# Reshaping an antibody against an archaeal oxidoreductase-domain protein

The target is the nitrogenase/oxidoreductase component 1 domain-containing protein from a Methanosarcinales archaeon.

Target sequence: MIAGACPIGVENTDLFLDNVSELTGRPVPVELRQNRGRLIDAIIDVQFKVAQKKVAIFADPDVASGMARFVHELWMDPAIVATGTESKEFVKDVQAIASQTGHEIEIIPGCDLYELHEAIKRVGVDLLMGNTHGKVIADDEKIAFARLGFPVYDRVGYQRIPIIGYNGGINLVDRIANAILDHGDA

Starting antibody Fv, numbered sequentially along each chain: VH: QVQLVQSGGEVKKPGASVKVSCKASGYSARGFGVSWVRQAPGQGLEWMGWILTNFNVGKYAQKVQGRVSMTIDTHTSTANMELRSLRSDDTAVYYCAKLKLEPGKSSSRLGIDVWGQGTTVTVSS VL: DVVMTQSPLSLPVTLGQPASISCRSSQSLVESDGDTFLSWFQQRPGQSPRRLIYKGSERDSGVPDRFSGSGSGTDFTLKISRVEAEDVGVYYCMQNLDTKLTFGGGTKVEIK

Here is the predicted structure of the unmutated complex.
């Protein structure tokens, strides 16, 4: 489709829209520019609550890579980025993110739940972003949990809530911040 | 340990612009950015503004709003502050200082921990 | 804007004796949960400022334990338990509760 990453967050969505604008010869609509501003405002509003928290991400390759950059945009640390799929492209994409951002990222392609859990114990994180099976790991390690990707068995509608584009980014900011706040209140 | 190294002192005429750079050793993409603070001769510290590492979001003191631009490049670990339309009362030592998150129970705040060596800017006819 | 007022403006001290510097803010710097957002900086003659204290009472790395910060609400104090010759300089408080940071006017510590 369009070159670049899954359009999660500010930079990835910017790149996606710029590529579409070049292909179509049409400028990016004003409404989308306004949505970009709303996403940046949302990021800044939560940075005092989420900044410097360490995150483990477990999702499909493109989503995991996109989320790693978005987590960085929140001033968070994408300490573990894992996918269940064996993919050299995934490894390259996350290595590029690590190089560009200076984060030290444990990159785990072909990851099962045992490997994910062992990495979380070894690295230590504040938040796991993953599917329903990841919830068990988060509970066992007493860390915050935000639902991302499939399967999602314990909540209705999570897989239908958009996570791409600027509006998807706002939804993710709320999800991440609330996961951290809800865990701290518990 | 982070160190901030600033560009050398400058002499400028009124109406000119000055650009002060600030390069961090050990500064990373995970940093928050810098604050700029100036000190006129014999005077106290005056906050000018800060620039965050993400999205070029900054906040400026009212006194310099409209005359100041701040940028930060995490790839080169370099922050820049440009002050335009200089006046004689802009004569000061200009400091960059590293922003640091100070954790709170309900919300954190950005503070200042490490300062650069200062850059003297003299505005005279 | 949060106004920060320091006293005294000048503090002559005797080596080995305690010194105390006051800082008052125009509004509380203490959050409802008890967090304090006030810092103290030392500026020795001809040098850039150095952070001594943050969050009201937390000593920065490498700062001698003769420096201590205290206070609550709008009133804060920096204490030097035994003044040494190297402590000569100007001390500034700063609030960081508001996104617009503001400094006190400074207190000059000098040896009698």
């Amino acid at each position: 489709m369009i070159a670049g990453a899954c359009p999660i967050g500010v930079e990835n969505t910017d790149l996606f829209l710029d590529n579409v604008s070049e292909l179509t010869g049409r400028p990016v609509p004003v409404e989308l520019r306004q949505n970009r501003g709303r996403l940046i405002d949302a990021i800044i509003d939560v940075q005092f609550k989420v900044a410097q928290k360490k995150v483990a991400i477990f999702a499909d390759p493109d989503v995991a890579s996109g989320m790693a950059r978005f987590v960085h945009e929140l001033w968070m640390d994408p300490a573990i980025v894992a996918t269940g799929t064996e993919s050299k492209e995934f490894v390259k994409d996350v290595q590029a993110i690590a190089s560009q951002t200076g984060h030290e990222i444990e990159i785990i392609p072909g990851c099962d739940l045992y490997e994910l859990h062992e990495a979380i114990k070894r690295v230590g994180v504040d938040l796991l972003m993953g599917n329903t099976h990841g919830k068990v790991i988060a509970d066992d390690e007493k860390i915050a949990f935000a639902r991302l990707g499939f399967p999602v068995y314990d909540r209705v509608g999570y897989q239908r809530i958009p996570i791409i584009g600027y509006n998807g980014g706002i939804n993710l900011v709320d999800r991440i911040a609330n996961a951290i706040l809800d865990h701290g209140d518990a | 340990q982070v160190q901030l190294v600033q560009s050398g002192g400058e002499v400028k005429k009124p109406g000119a612009s000055v650009k002060v750079s600030c390069k961090a050793s050990g500064y990373s993409a995970r940093g928050f950015g810098v604050s700029w603070v100036r000190q006129a001769p014999g005077q106290g510290l005056e906050w000018m503004g800060w620039i965050l590492t993400n999205f070029n979001v900054g906040k400026y003191a009212q006194k310099v709003q409209g005359r100041v631009s701040m940028t930060i490049d995490t790839h080169t670990s370099t922050a820049n502050m440009e002050l335009r339309s200089l006046r004689s009362d802009d004569t000061a030592v200009y400091y960059c200082a590293k922003l640091k998150l100070e954790p709170g129970k309900s919300s954190s705040r950005l503070g200042i921990d490490v300062w650069g060596q200062g850059t003297t800017v003299t505005v005279s006819s | 804007d949060v106004v920060m007022t320091q006293s005294p403006l000048s503090l002559p001290v005797t080596l080995g004796q305690p010194a105390s510097i006051s800082c008052r803010s125009s509004q509380s710097l203490v959050e409802s949960d008890g967090d304090t957002f006030l810092s103290w900086f030392q500026q020795r003659p001809g040098q850039s400022p150095r952070r001594l204290i943050y969050k009201g009472s937390e000593r920065d790395s490498g700062v001698p334990d003769r420096f201590s910060g205290s206070g609550s609400g709008t009133d804060f104090t920096l204490k030097i338990s035994r003044v040494e010759a190297e402590d000569v300089g100007v001390y500034y408080c700063m609030q960081n509760l508001d996104t617009k940071l503001t400094f006190g006017g400074g207190t000059k510590v000098e040896i009698k």

Nothing here has been tested in an assay; every structure and every effect on binding is a model's prediction.

## Heavy CDR1 and CDR2 against the target

The first design makes three heavy-chain substitutions: F to V at position 32, F to Y at position 55 and S to W at position 108. It ranks far lower than the starting antibody, which remains the baseline. In that baseline, heavy F32 in CDR1 rests against target A51, Q52 and W75, and heavy F55 in CDR2 against target V10, I40, I43 and E73. Heavy S108 in CDR3 shares a backbone hydrogen bond with target F48. The variant cannot be placed reliably on the target, so its contacts cannot tell us which change matters.

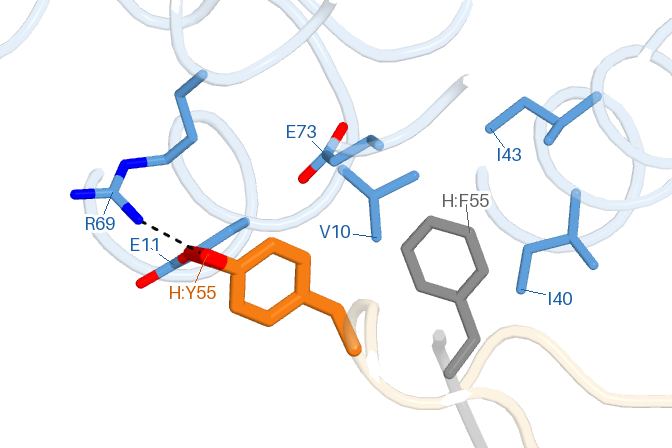
Heavy F to Y at position 55 near target V10, I40, I43 and E73, with the old side chain gray, the new one orange and target residues blue. Throughout, dashed lines are the polar contacts of just the one model drawn; only those that persist from model to model count as bonds in the text.

The second design takes heavy F to Y at position 55 alone, and is expected to be a much weaker binder. Again the model settles on no clear binding geometry. Tyrosine adds only a hydroxyl to the ring, but beside target V10, I40 and I43 that group may lack room or a hydrogen-bonding partner. This substitution could account for the first result, though that does not show the other two to be harmless.

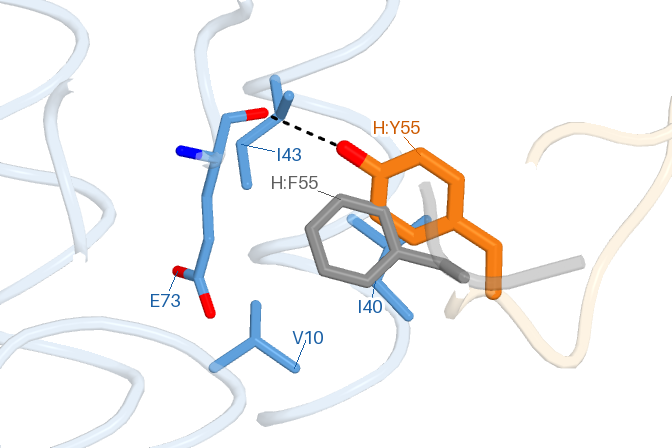
Heavy F to Y at position 55, with target V10, I40, I43 and E73.

Next come heavy F to W at position 32, T to S at position 53 and L to M at position 101. Together they are predicted to weaken binding. In the baseline, heavy T53 hydrogen-bonds to target W75, while heavy L101 joins heavy F32 against target A51 and Q52. Each swap stays within a chemical family, yet a larger ring, a missing methyl and a more flexible chain all alter shape. With the new complex uncertain, none can be singled out.

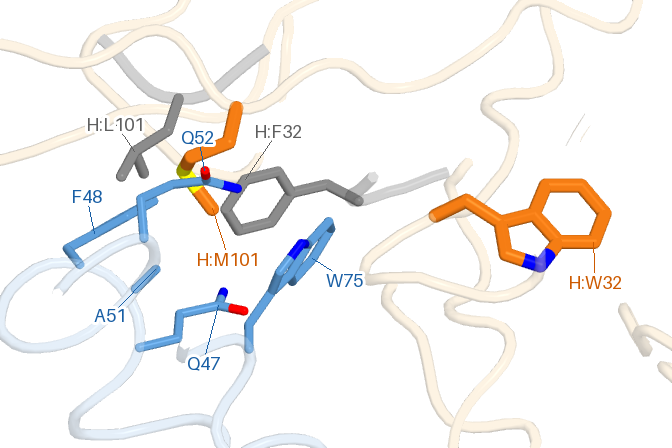
Heavy L to M at position 101 and F to W at position 32, near target Q47, F48, A51, Q52 and W75.

Substituting heavy F to R at position 55 is expected to reduce affinity sharply. The phenyl ring's neighbors include target E73, which might seem a natural partner for arginine, but the other three are aliphatic. No dependable pose emerges. A reasonable inference is that a long, charged side chain suits this largely nonpolar spot poorly, even with an acid nearby.

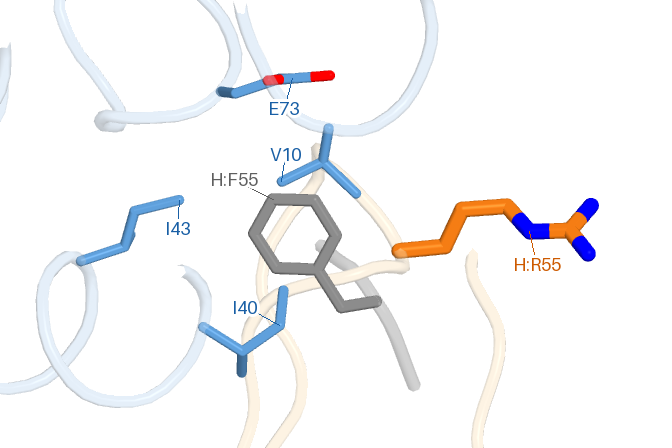
Heavy F to R at position 55 beside target V10, I40, I43 and E73.

With heavy V to M at position 57, the design ranks far below the baseline. Valine lies against target I44, one short branched hydrocarbon meeting another. Methionine is also hydrophobic, but it is longer and has more freedom to lose on binding. Its contacts cannot be assigned with confidence, so a shape mismatch is only a possible explanation.

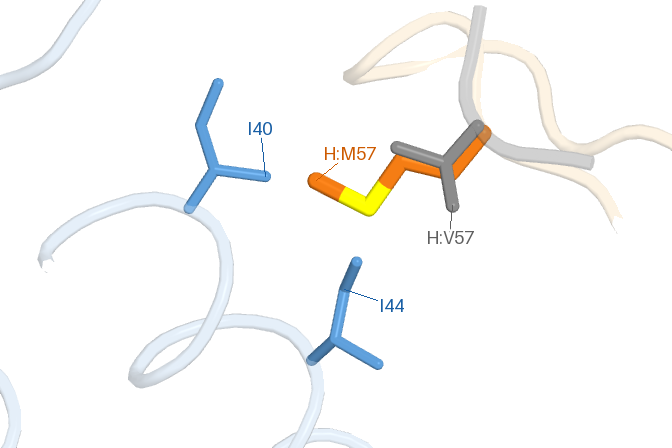
Heavy V to M at position 57, with the variant laid onto the baseline pose beside target I40 and I44.

Heavy F to P at position 55 is expected to hurt badly. It removes the ring that spans target V10, I40, I43 and E73, and the resulting complex is unresolved. Proline also restricts the backbone and removes its amide hydrogen, so the cost could come from altered loop geometry as well as from lost contact.

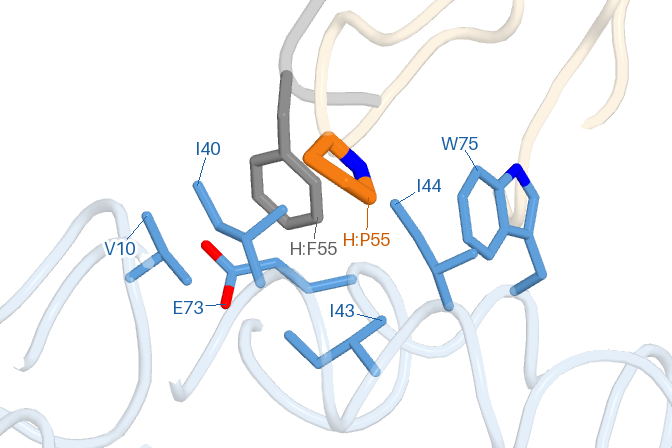
Heavy F to P at position 55, overlaid on the baseline pose among target V10, I40, I43, I44, E73 and W75.

In CDR1, heavy R to F at position 30 is predicted to weaken binding greatly. The arginine lies along target H103. A phenyl ring can in principle stack with histidine, but the model offers no trustworthy arrangement to support that here. The position may favor arginine's flexibility or its polar, easily solvated tip.

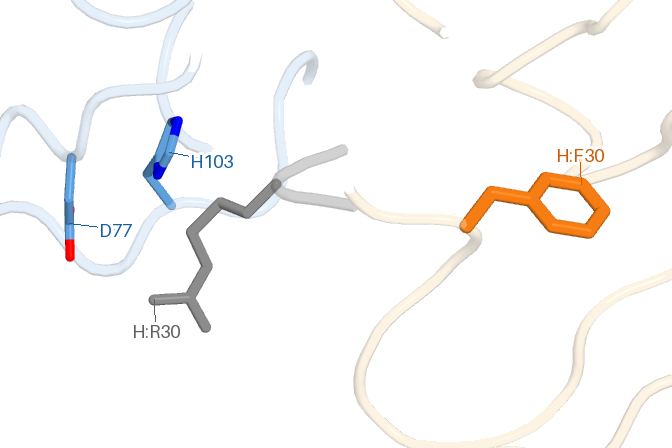
Heavy R to F at position 30, superimposed on the baseline pose near target D77 and H103.

The following design, heavy N to P at position 54, is expected to enhance affinity and becomes the baseline. Asparagine hydrogen-bonds to the backbone of target E73 and touches target W75. Proline gives up both interactions and sits against E73 instead. Elsewhere, heavy T53 gains a backbone hydrogen bond to target W75 and heavy L110 comes into contact with the same residue, while heavy F32 leaves target A51. Proline may hold CDR2 in a shape that engages W75 better. Notice that the same amino acid has opposite effects at adjacent positions, and that a hydrogen bond can be lost in a favorable trade.

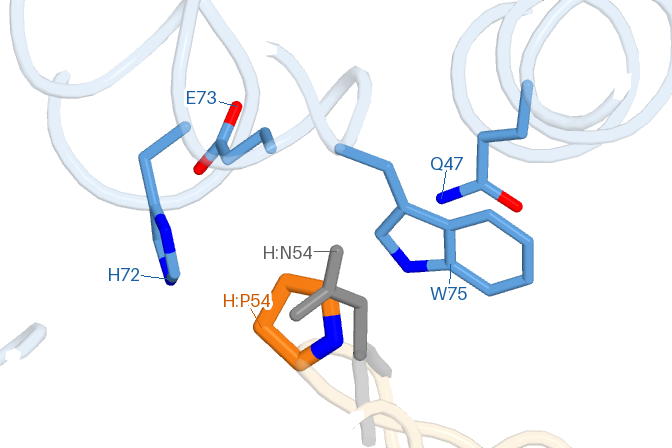
Heavy N to P at position 54, with target Q47, H72, E73 and W75.

## Across the three heavy-chain loops

On top of heavy P54, the next design adds heavy A to P at position 29, F to R at position 55 and S to G at position 106. It ranks much lower. Heavy P29 makes firmer contact with target T101 and G102 than alanine does, and heavy G106, like serine, only grazes target K49. Heavy R55 keeps target I40 and I43, loses V10, reaches W75, and hydrogen-bonds to Q47 and the E73 backbone. Heavy R30 also gains hydrogen bonds to target T101 and H103, and heavy P54 meets target H72.

These added contacts do not explain the drop. The cost of stripping water from arginine would fit its earlier result at position 55, but this design does not isolate it.

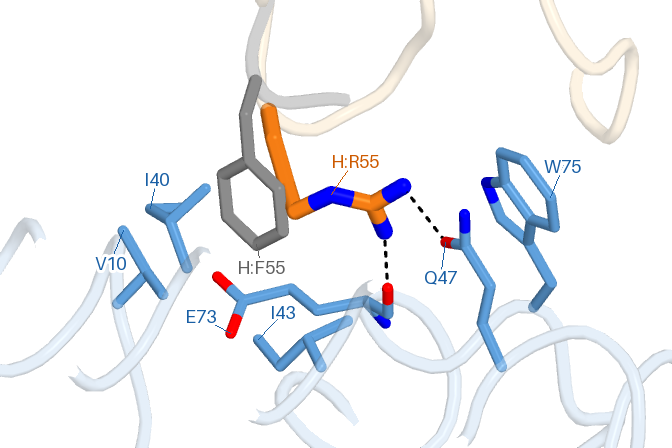
Heavy F to R at position 55 among target V10, I40, I43, Q47, E73 and W75.

Combining heavy Y to L at position 27, V to M at position 57 and L to V at position 110 gives what is expected to be a far weaker binder. In the baseline, heavy Y27 has no persistent target contact, heavy V57 meets target I44, and heavy L110 bridges target F48 and W75. The variant's placement is uncertain. Methionine at 57 is already unfavorable alone on the starting antibody, and a shorter residue at 110 might not span its two aromatic partners, but their shares cannot be separated.

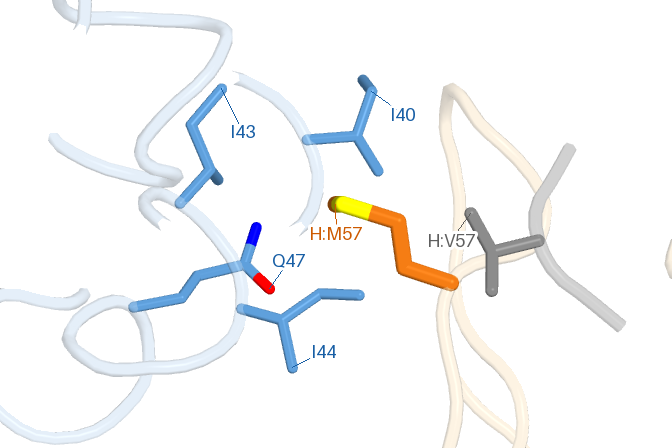
Heavy V to M at position 57 near target I40, I43, I44 and Q47.

Changing heavy L to Y at position 52 is expected to reduce affinity substantially. Both side chains touch target W75, so the informative differences lie around them. Heavy F32 loses target Q52 and W75, and heavy T53 loses its backbone hydrogen bond to W75, although heavy L101 gains contact with that tryptophan. The larger ring seems to keep its own contact at its neighbors' expense.

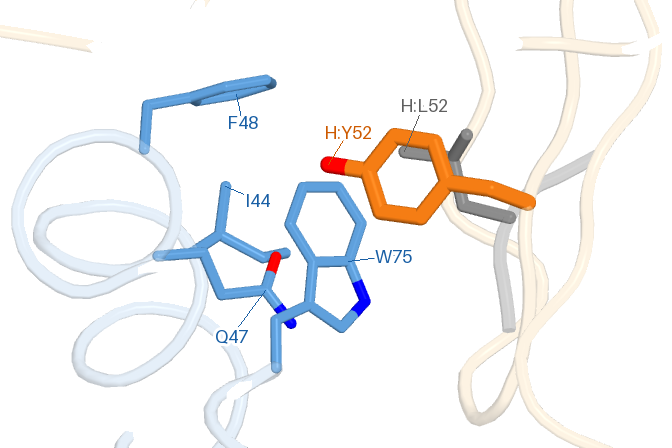
Heavy L to Y at position 52, with target I44, Q47, F48 and W75.

Heavy S to T at position 106 leaves the ranking essentially unchanged, and the baseline keeps serine. Either residue only brushes target K49. An extra methyl group at this edge of CDR3 apparently has little to cover and little to collide with.

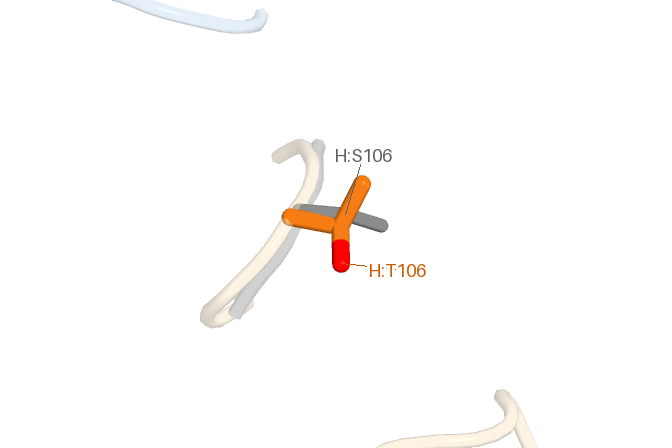
Heavy S to T at position 106, with no target residue close enough to draw.

A design with heavy F to T at position 55 is predicted to strengthen binding, and it becomes the baseline. Threonine retains contact with target I40 and I43 while giving up V10 and E73, so the aromatic ring is dispensable here. A compact, branched side chain may fit the two isoleucines without tyrosine's bulk, arginine's charge or proline's backbone restriction. Threonine is tested only beside heavy P54, so its benefit may depend on that neighbor.

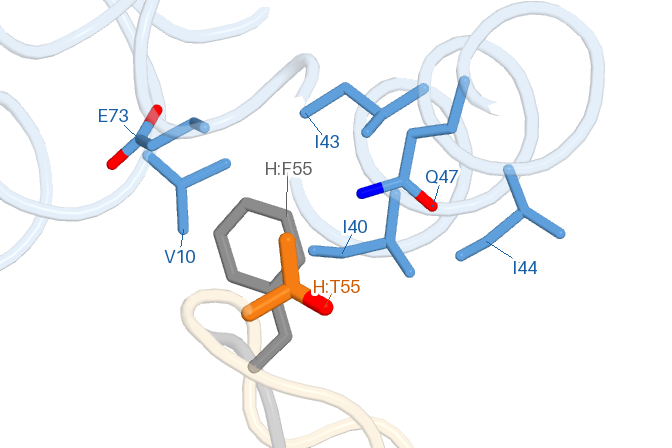
Heavy F to T at position 55 among target V10, I40, I43, I44, Q47 and E73.

## Heavy CDR3 and the CDR1 loops

With heavy P54 and T55 in place, the next design makes heavy F to Y at position 32, heavy S to V at position 108 and light E to D at position 31. The combination is expected to help, and all three substitutions enter the baseline. Heavy Y32 touches target W75, as phenylalanine does just before it, and neither acid at light position 31 makes lasting contact with the target.

Heavy V108 preserves the backbone hydrogen bond to target F48 and adds nonpolar contact with F48 and A51. Heavy S107 also settles against target K49, while heavy L101 loses target A51. Valine offers the most visible explanation, since its branched side chain suits such hydrophobic neighbors, but no design tests it alone.

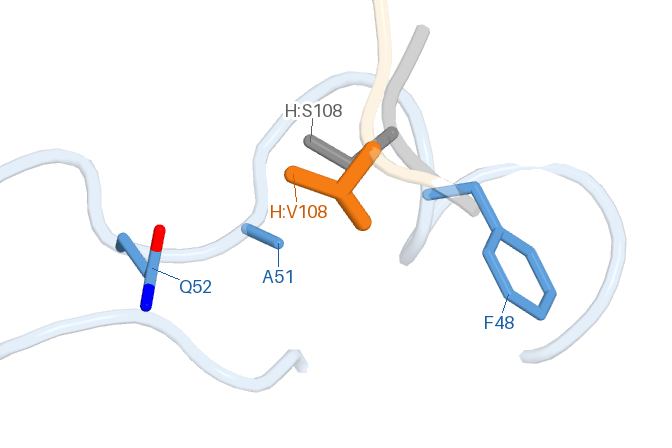
Heavy S to V at position 108 beside target F48, A51 and Q52.

Heavy G to S at position 104 is expected to make little difference to affinity and is not carried forward. Neither residue engages the target consistently. The contact between heavy S107 and target K49 disappears without an evident penalty, which suggests that it contributes little.

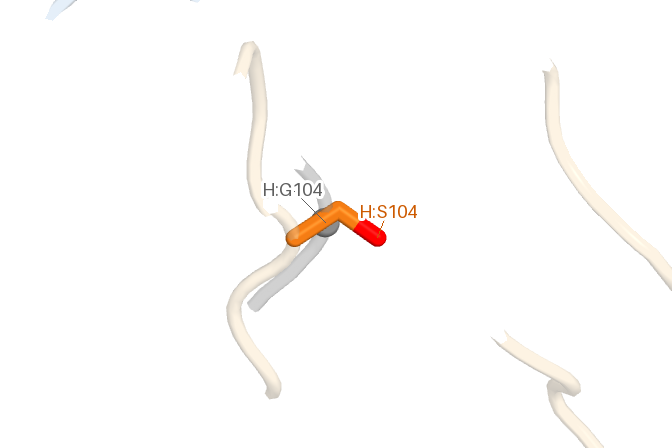
Heavy G to S at position 104, with no target residue within drawing distance.

After heavy A to H at position 29, the design ranks about level with the baseline, which stays as it is. Alanine only skims target Q100, T101 and G102, and histidine finds no stable partner. There appears to be little to lose at this margin, and the larger side chain adds nothing evident.

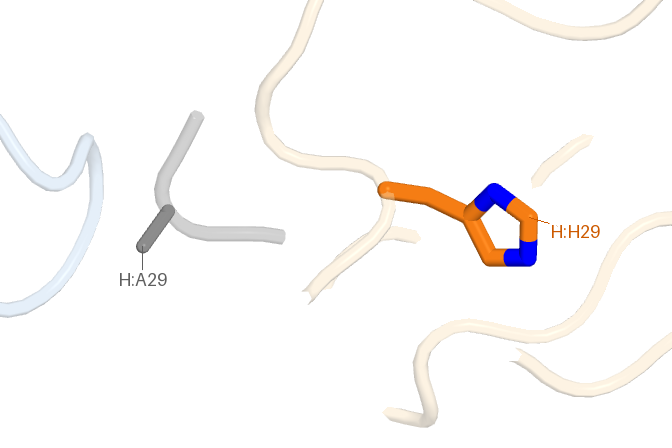
Heavy A to H at position 29, with the old binder laid onto the new pose and no target residue near enough to show.

Heavy Y to M at position 32 is predicted to weaken binding severely. Both residues lie against target W75, so the contacts alone do not explain the difference. A flat, rigid ring may support the tryptophan or the surrounding antibody loops better than a flexible thioether can.

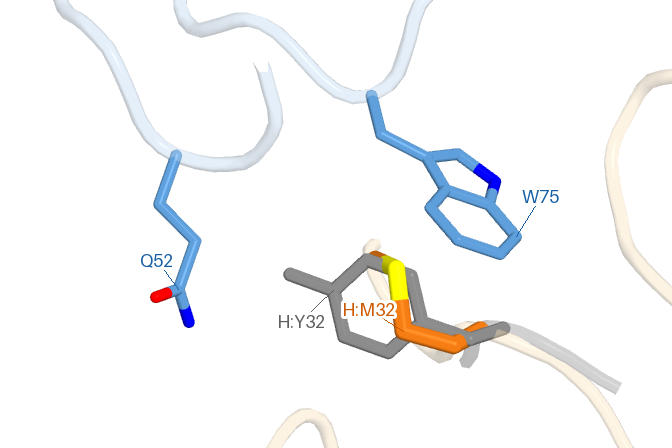
Heavy Y to M at position 32, with target Q52 and W75.

## The whole interface

The best design carries heavy Y32, P54, T55 and V108 together with light D31. It ranks far higher than the starting antibody, and its interface is predicted with confidence.

Final sequence: VH: QVQLVQSGGEVKKPGASVKVSCKASGYSARGYGVSWVRQAPGQGLEWMGWILTPTNVGKYAQKVQGRVSMTIDTHTSTANMELRSLRSDDTAVYYCAKLKLEPGKSSVRLGIDVWGQGTTVTVSS VL: DVVMTQSPLSLPVTLGQPASISCRSSQSLVDSDGDTFLSWFQQRPGQSPRRLIYKGSERDSGVPDRFSGSGSGTDFTLKISRVEAEDVGVYYCMQNLDTKLTFGGGTKVEIK

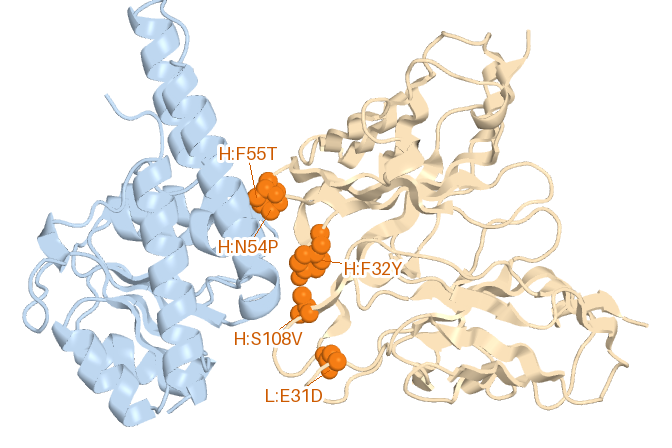
The final complex, with the target pale blue, the binder pale orange and side chains that differ from the start as orange spheres.

The predictions favor a closely fitted, mostly nonpolar interface carried by the heavy chain. Target W75 is its center, surrounded by heavy Y32, L52, L101 and L110 and held by a backbone hydrogen bond with heavy T53. Heavy position 32 appears to suit a ring the size of phenylalanine or tyrosine. Methionine fares poorly there, and valine and tryptophan appear only in lower-ranking combinations. At heavy position 52, leucine is strongly preferred to tyrosine.

Along target I40, I43 and I44, the predictions favor compact, branched side chains: threonine at heavy 55 and valine at heavy 57, next to a proline at heavy 54 that meets target E73. At target F48 and A51, the best design pairs a backbone hydrogen bond with a small hydrophobic side chain at heavy 108, though that valine's separate contribution is untested.

The model argues against tyrosine, arginine or proline at heavy 55, methionine at heavy 57, and phenylalanine in place of heavy R30. It is largely indifferent to the single substitutions tried at heavy 29, 104 and 106. For this target, predicted affinity seems to depend more on side chains that fit without disturbing their neighbors than on added bulk or additional hydrogen bonds.